Student: The target is the polymerase beta nucleotidyltransferase domain-containing protein from unclassified Candidatus Omnitrophota.

Target sequence: MNDLISKLKSKLTPVFSQDSKIISAYVFGSSIQGLTHPKSDIDLAILVSFDKKFSLDDLLNLEVKITLALKTENYDLIVLNNAPLTLKFRIISEGIIIYNANDKIRCDFEERVMQEYYDFLPRLKEFNSEYFSALRENYLK

Starting minibinder: SNETPLRLMKELFRKFKDGHVAADQVIALLKVMRKRMRRAGLDTSTVSAIIRMLEEAQAAGYSSEELRVVIEEGIRRLRDFVEANQ

The predicted pose of the binder on its target:
């Protein structure tokens, strides 16, 4: 059992549950691989409701509550909704869920990210193969 | 750009003016702001001094009104610092 994960769940579940806009939360990055350096920040990500506005005020209030709960500001917080596709994929595939308020919304989001990412990979691989094949043929002419 | 730290400063001042912010919440907000300033490459020595001043006042048992005076002075100094570094 990862003591960091258990601590984060215990400390942050009361924080996240106070805001109905928060659908799920994840911890990711080097902190979950059991290697925590004294200068390493905790990497956190949240999925927020798509049908409600999550304002700068909402984010600031959340960060204050996280800081109070963890007794440190040494963490990064990412809002998944607008993150780049590759980052979304990394977080949902490699991260650990520490809070989940709505299985359907979370699973639908994760499914969409997986579908988009795997659609992207084959097309990128196909493009690279066609590009290098064309380049090679021009050289051999 | 400096716009994100200035917006956070404005939000901090607005929340404090409403009178619903406890001293530990003010300190936490200043610490969040310091983190954002540090990542933007801004000098954080002024905000760090304000945080220490508030923590020391709180530890010394200042009343809510005394803490409010300390908070208002801290915010004034931070506003002056931000404006001087525009």
């Amino acid at each position: 059992m990862n003591d960091l994960i258990s601590k984060l769940k215990s400390k942050l579940t009361p924080v996240f549950s106070q805001d109905s806009k928060i659908i799920s939360a994840y911890v990711f990055g080097s902190s979950i691989q059991g290697l925590t350096h004294p200068k390493s920040d905790i990497d956190l990500a949240i999925l927020v409701s798509f049908d409600k506005k999550f304002s700068l005020d909402d984010l600031l209030n959340l960060e204050v509550k996280i800081t109070l709960a963890l007794k440190t500001e040494n963490y990064d917080l990412i809002v998944l909704n607008n993150a780049p596709l590759t980052l979304k994929f990394r977080i949902i595939s490699e991260g650990i869920i520490i809070y989940n308020a709505n299985d359907k919304i979370r699973c639908d989001f994760e499914e969409r990210v997986m579908q988009e990412y795997y659609d992207f990979l084959p097309r990128l691989k196909e493009f690279n193969s066609e590009y290098f094949s064309a380049l090679r043929e021009n050289y051999l002419k | 750009s400096n716009e994100t730290p200035l917006r956070l400063m404005k939000e901090l001042f607005r929340k404090f003016k409403d009178g619903h912010v406890a001293a530990d919440q003010v300190i936490a907000l200043l610490k969040v702001m310091r983190k954002r300033m540090r990542r933007a490459g801004l000098d954080t020595s002024t905000v760090s001094a304000i945080i220490r001043m508030l923590e020391e006042a709180q530890a010394a048992g200042y009343s809510s009104e005394e803490l409010r005076v300390v908070i208002e002075e801290g915010i004034r100094r931070l506003r002056d610092f931000v404006e001087a570094n525009q």

Tutor: All structures and changes in binding here are predictions, not measurements.

Student: What happens if the binder takes Arg7 to Glu, Lys31 to Ile and Val32 to Ala?

Tutor: This variant is predicted to bind far worse than the starting design, our reference. In the binder's second helix, Lys31 rests against target Glu73 and Val32 against target Glu63, while Arg7, in the first helix, has no stable contact. The variant cannot be placed reliably. Less positive charge near an acidic surface may hurt, but no swap is isolated.

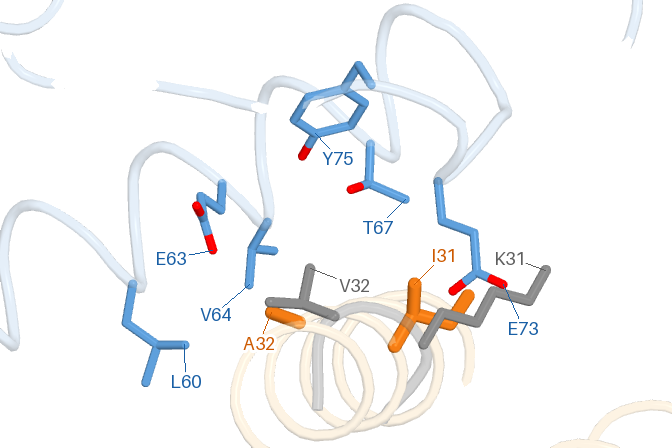
Binder Val32 to Ala and Lys31 to Ile near target Glu63 and Glu73, with old side chains gray, new ones orange and target residues blue. Throughout, dashed lines are the polar contacts of just the one model drawn; the text counts only contacts that most of the models share.

Student: What about Arg7 to Gln, Lys15 to Ala and Arg39 to Glu?

Tutor: Binding is much less likely, by the model, and no dependable complex emerges. Neither first-helix residue has a steady partner, but Arg39, in the second helix, forms a salt bridge with target Asp76. Glutamate could turn that attraction into repulsion.

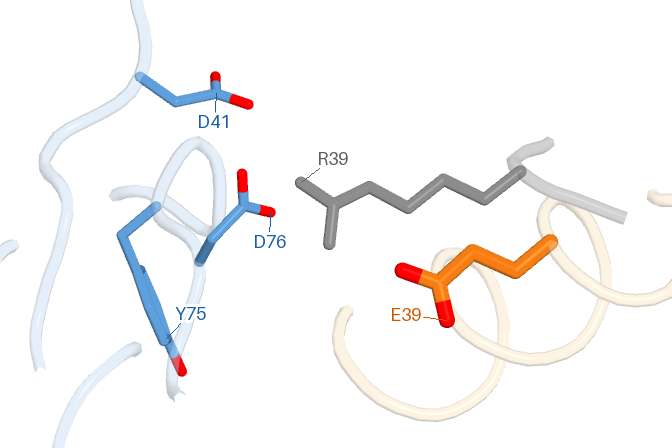
Binder Arg39 to Glu beside target Asp41, Tyr75 and Asp76.

Student: And Leu29 to Lys with Arg39 to Val?

Tutor: Predicted binding is far worse, with no trustworthy placement. Leu29, in the second helix, lies against target Leu60 and Val64. Lysine would bring a charge to that oily patch, and valine cannot keep the bridge to target Asp76. Either could be responsible.

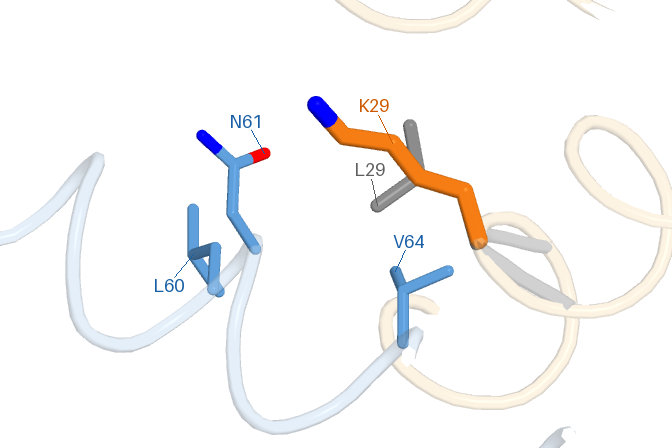
Binder Leu29 to Lys near target Leu60, Asn61 and Val64.

Student: What does Ala28 to Glu do alone?

Tutor: That single swap makes binding far less likely, by the model. This second-helix alanine nestles against target Thr67 and Leu68. The variant has no reliable structure on the target, but the spot probably lacks room for a larger, charged group.

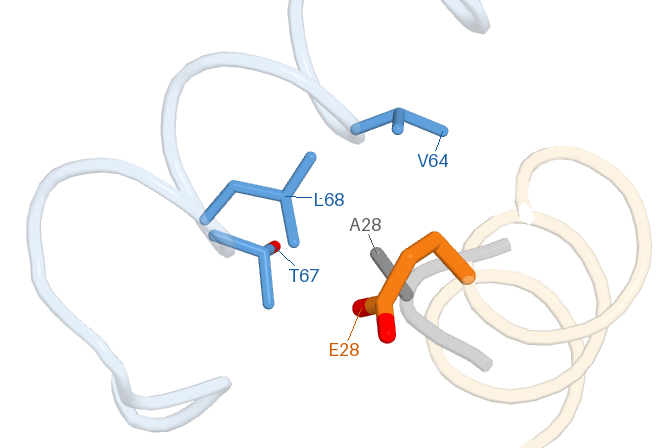
Binder Ala28 to Glu beside target Val64, Thr67 and Leu68.

Student: How does Arg36 to Ser fare?

Tutor: It is predicted to bind worse. Arginine reaches from the second helix to form a salt bridge with target Glu63, whereas the short, neutral serine makes no lasting contact. Binder Thr4 and Pro5 gain contacts with target Leu56 and Leu60, respectively, apparently without making up the loss.

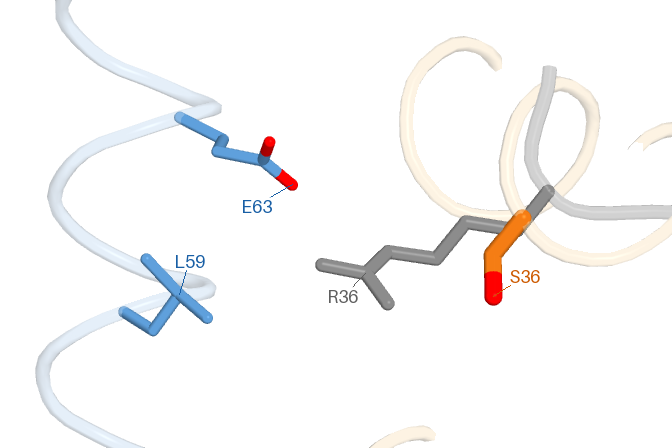
Binder Arg36 to Ser near target Leu59 and Glu63.

Student: Suppose the swaps are Glu11 to Gln and Leu29 to Met?

Tutor: Predicted binding is about the same, so the reference stays. Position 11, in the first helix, has no steady contact either way. Methionine keeps target Val64 but loses Leu60, and binder Thr4 picks up target Leu56. Another hydrophobic side chain seems acceptable at 29.

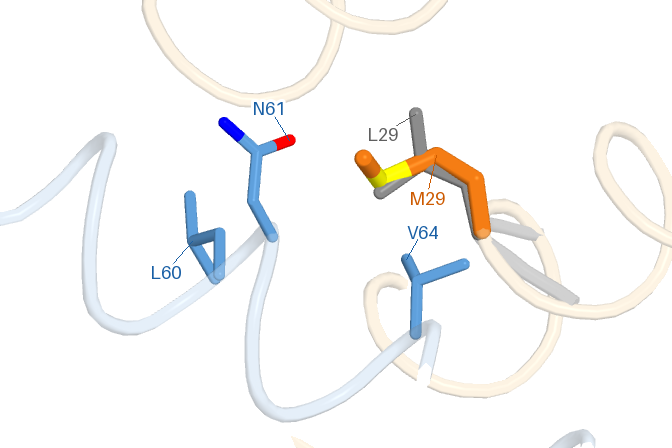
Binder Leu29 to Met near target Leu60 and Val64.

Student: What comes of Gln25 to Leu?

Tutor: The variant is less likely to bind, by the model. The second-helix glutamine lies against target Leu68, while leucine only grazes target Val64 and Leu68. Although binder Pro5 gains contact with target Leu60, added hydrophobicity at 25 seems no substitute for fit.

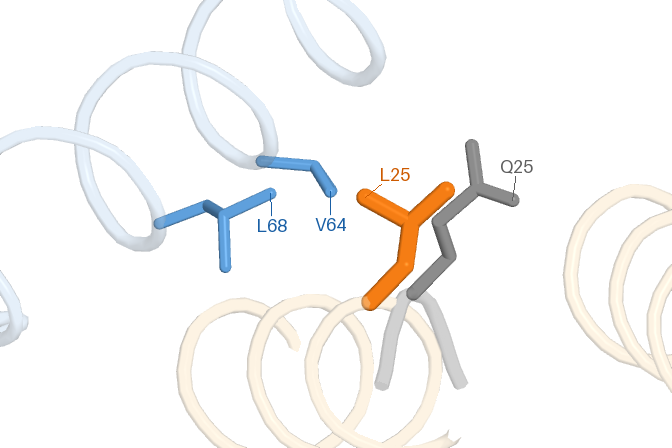
Binder Gln25 to Leu beside target Val64 and Leu68.

Student: And Val32 to Ile?

Tutor: This one is predicted to bind better and becomes the reference. Isoleucine keeps valine's contact with target Glu63 and also reaches Val64. Both residues branch close to the backbone, so the extra carbon probably extends the packing while preserving a suitable shape.

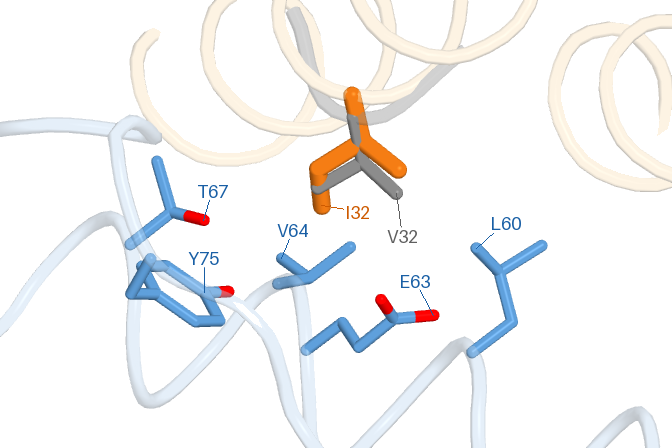
Binder Val32 to Ile near target Glu63, Val64 and Thr67.

Student: From there, what about Asp24 to Phe and Ile32 to Leu?

Tutor: The pair is predicted to bind far worse, so Ile32 stays. In the second helix, Phe24 settles against target Leu68, which aspartate only brushes. Leu32 still meets target Glu63 and Val64, though binder Leu29 loses target Leu60. These modest changes do not explain so large a drop.

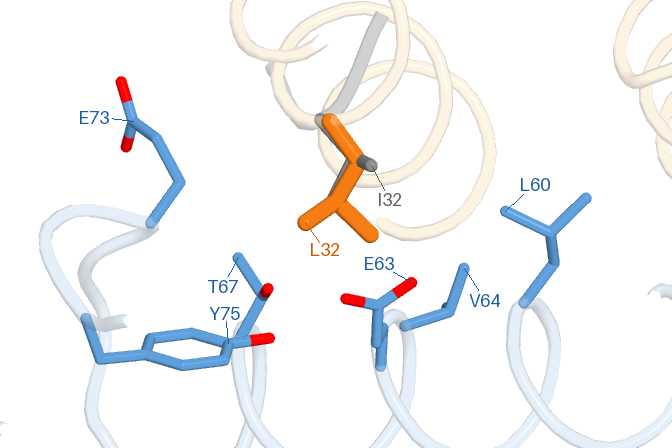
Binder Ile32 to Leu near target Leu60, Glu63 and Val64.

Student: How do Leu8 to Ile, Asp24 to Val and Leu29 to Glu work together?

Tutor: By the model, binding becomes far less likely, and the binder's position is uncertain. In the reference, first-helix Leu8 touches target Leu60, Asp24 skims target Leu68, and Leu29 covers target Leu60 and Val64. A charge at 29 is again a suspect, though it again comes with other swaps.

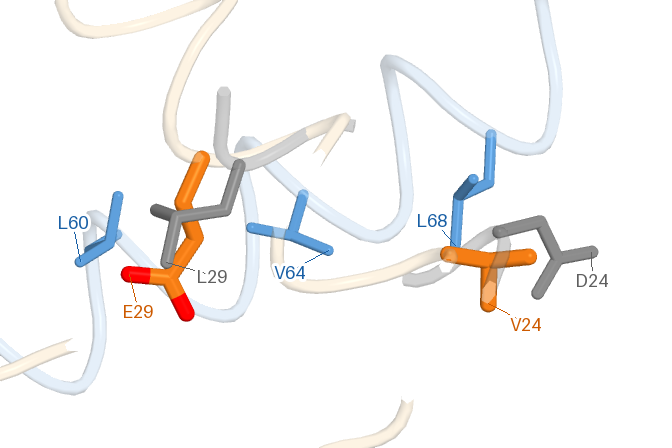
Binder Leu29 to Glu and Asp24 to Val near target Leu60, Val64 and Leu68.

Student: What about Pro5 to Phe, Arg14 to Glu and Leu42 to Glu?

Tutor: Predicted binding is far better, and all three enter the reference. In the first helix, Pro5 has no steady contact, but phenylalanine lies against target Leu60. Position 14 in that helix and position 42 in a loop lack stable partners before and after. Binder Thr4 gains target Leu56 and Arg36 gains target Leu60, while Leu29 leaves target Leu60 and Lys35 stops packing against target Glu73. An aromatic ring covering a leucine is a plausible cause, but the glutamates may contribute.

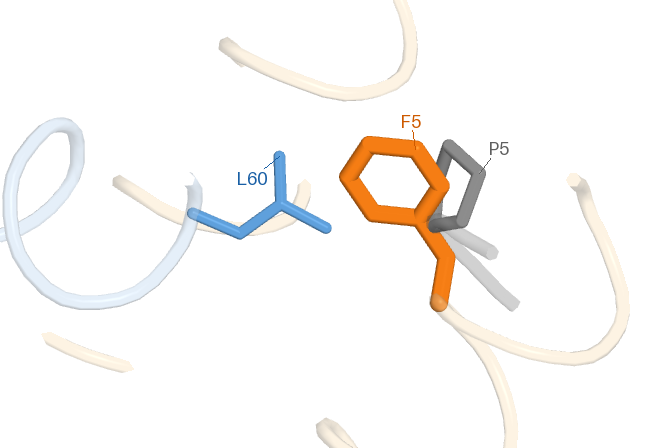
Binder Pro5 to Phe beside target Leu60.

Student: What does Lys35 to Tyr do?

Tutor: It leaves the design much less likely to bind, by the model. From the second helix, lysine hydrogen-bonds to the backbone of target Glu73 and Tyr75. Tyrosine instead hydrogen-bonds to target Asp41 and leans on Glu73 and Asn74. Binder Ile32 also gains target Thr67, and Arg36 loses target Leu60. The new contacts apparently cannot replace an amino group well suited to backbone oxygens.

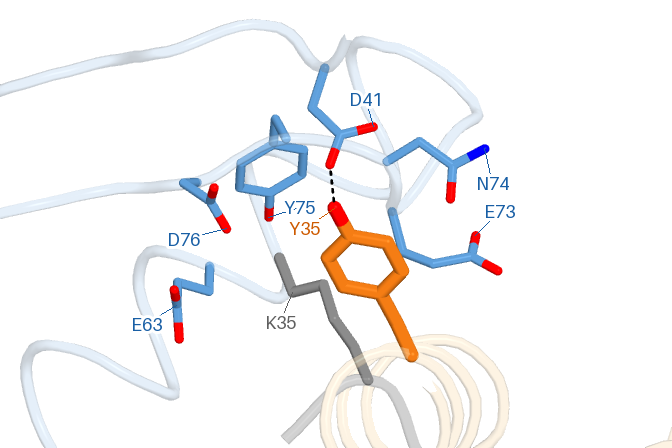
Binder Lys35 to Tyr among target Asp41, Glu73, Asn74 and Tyr75.

Student: And Arg7 to Glu with Lys31 to Glu?

Tutor: That variant is predicted to bind far worse. In the current reference, Arg7 has a salt bridge with target Asp57, which glutamate loses. Glu31 still touches target Glu73, but now sets negative charge beside negative charge. Binder Arg34 also loses its bridge to that glutamate, and Arg36 its contact with target Leu60. Both reversals plausibly clash with this acidic surface.

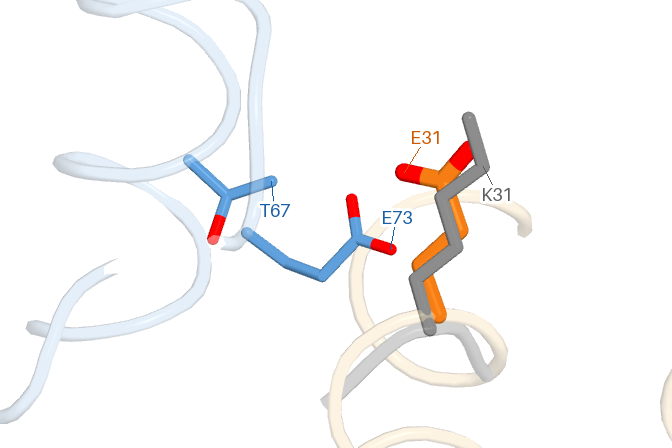
Binder Lys31 to Glu near target Thr67 and Glu73.

Student: How about Asp24 to Arg and Lys35 to Met?

Tutor: The model makes binding far less likely and finds no convincing arrangement. In this reference, Asp24 rests on target Leu68. Methionine resembles lysine in length but cannot donate its hydrogen bonds to the target backbone. That fits the tyrosine result, although Arg24 may also hurt.

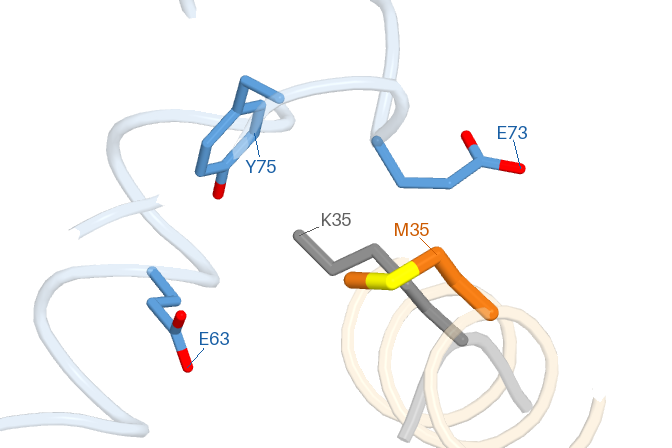
Binder Lys35 to Met near target Glu63, Glu73 and Tyr75.

Student: What happens with Phe16 to Tyr and Gln25 to Asn?

Tutor: Binding is more likely, by the model, and both swaps join the reference. Loop position 16 has no steady contact in either form. The shorter asparagine meets target Val64 where glutamine meets Leu68, and binder Arg36 loses target Leu60. A compact amide may fit better at 25, but its effect cannot be separated from the tyrosine's.

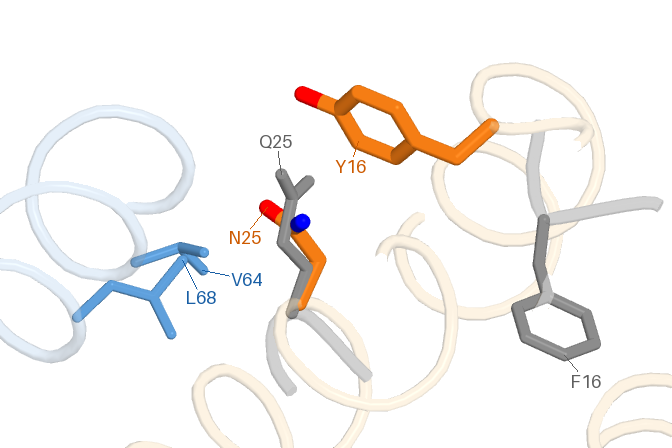
Binder Gln25 to Asn and Phe16 to Tyr, with target Val64 and Leu68.

Student: Suppose we take Phe5 to Ala, Leu8 to Phe and Leu29 to Ser?

Tutor: The prediction is much worse binding. Ala5 loses target Leu60, though Phe8 keeps leucine's contact there, and Ser29 only skims target Val64. Binder Ala28 also loses that valine, and Arg7 its bridge to target Asp57. Thinner hydrophobic packing may be the main cost, even though binder Glu11 no longer sits unfavorably near that aspartate.

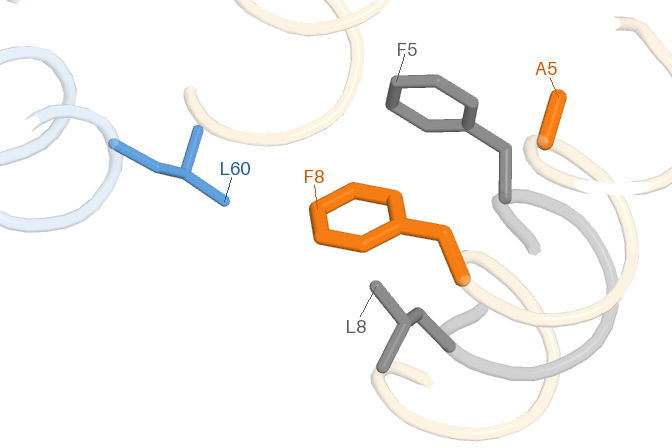
Binder Leu8 to Phe and Phe5 to Ala near target Leu60, with the old binder overlaid on the new pose.

Student: And Phe5 to Val, Leu8 to Glu and Arg39 to Lys?

Tutor: This variant is predicted to bind worse. Val5 and Glu8 both still touch target Leu60, but Glu8 presses against the like-charged target Asp57, while binder Glu11 is no longer close to it. Arg39 bridges target Asp41 and Asp76, whereas lysine keeps only Asp76. Binder Ala28 loses target Val64 too. Repulsion and reduced packing could both contribute.

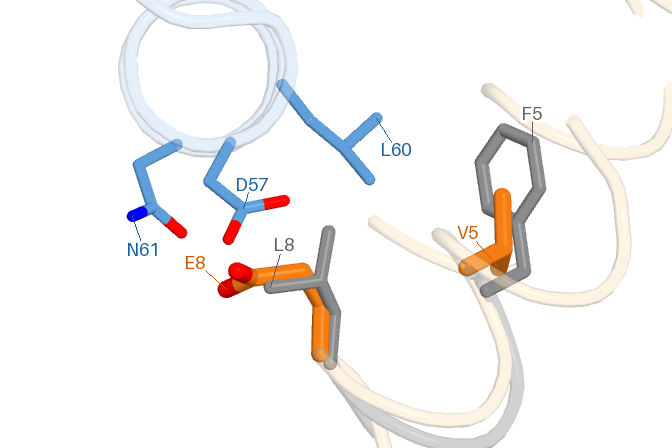
Binder Leu8 to Glu and Phe5 to Val near target Asp57 and Leu60.

Student: What about Lys31 to Arg, Arg36 to Lys and Arg39 to Lys?

Tutor: Predicted binding is essentially unchanged, and the reference stays. Arg31 keeps touching target Glu73 and adds a salt bridge to it. Lys36 preserves the bridge to target Glu63, and Lys39 holds target Asp76 but loses Asp41. Positive charge seems to matter more than which residue supplies it, though gains and losses might cancel.

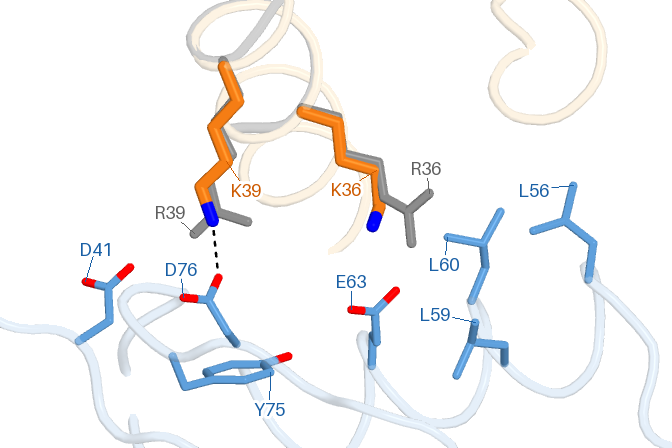
Binder Arg39 to Lys and Arg36 to Lys near target Asp41, Glu63 and Asp76.

Student: How do Ala28 to Lys and Arg36 to Tyr fare?

Tutor: They make binding far less likely, by the model, with no reliable complex to inspect. Ala28 is tucked against target Val64, Thr67 and Leu68, where lysine would probably be crowded, and tyrosine cannot form the salt bridge to target Glu63. Both ideas agree with the earlier single swaps.

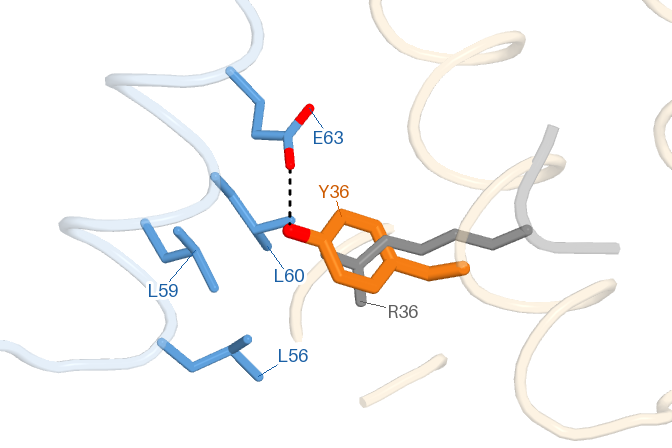
Binder Arg36 to Tyr near target Leu59, Leu60 and Glu63.

Student: Which design is best overall?

Tutor: The one carrying Pro5 to Phe, Arg14 to Glu, Phe16 to Tyr, Gln25 to Asn, Val32 to Ile and Leu42 to Glu. It is predicted to bind far better than the start, with a confidently modelled interface.

Its sequence: SNETFLRLMKELFEKYKDGHVAADNVIALLKIMRKRMRRAGEDTSTVSAIIRMLEEAQAAGYSSEELRVVIEEGIRRLRDFVEANQ

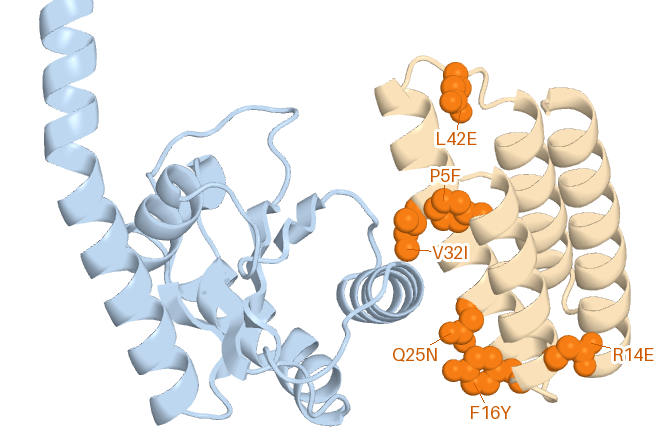
The whole final complex, with the target pale blue, the binder pale orange and side chains that differ from the start as orange spheres.

Student: So what does this target want from a binder?

Tutor: The predictions favor close-fitting cover for the target's helical patch of Leu60, Val64, Thr67 and Leu68. On the binder, that means Phe5 and Leu8, a small Ala28, leucine or methionine at 29, and isoleucine at 32, the only swap that improves predicted binding when tried alone. At 25, they favor an amide over leucine.

Around that patch, they favor positive binder residues facing target acids: Arg7 with Asp57, Lys31 and Arg34 with Glu73, Arg36 with Glu63, and Arg39 with Asp41 and Asp76. Exchanging lysine and arginine at 31, 36 and 39 together is tolerated. Binder Lys35 appears worth keeping for its hydrogen bonds to the target backbone.

They disfavor bulky charged residues at 28 and loss of the positive side chain at 35 or 36. Less certainly, since those swaps come in combinations, they also disfavor charged or small polar residues at 29, smaller ones at 5, and acids at 7, 8, 31 or 39.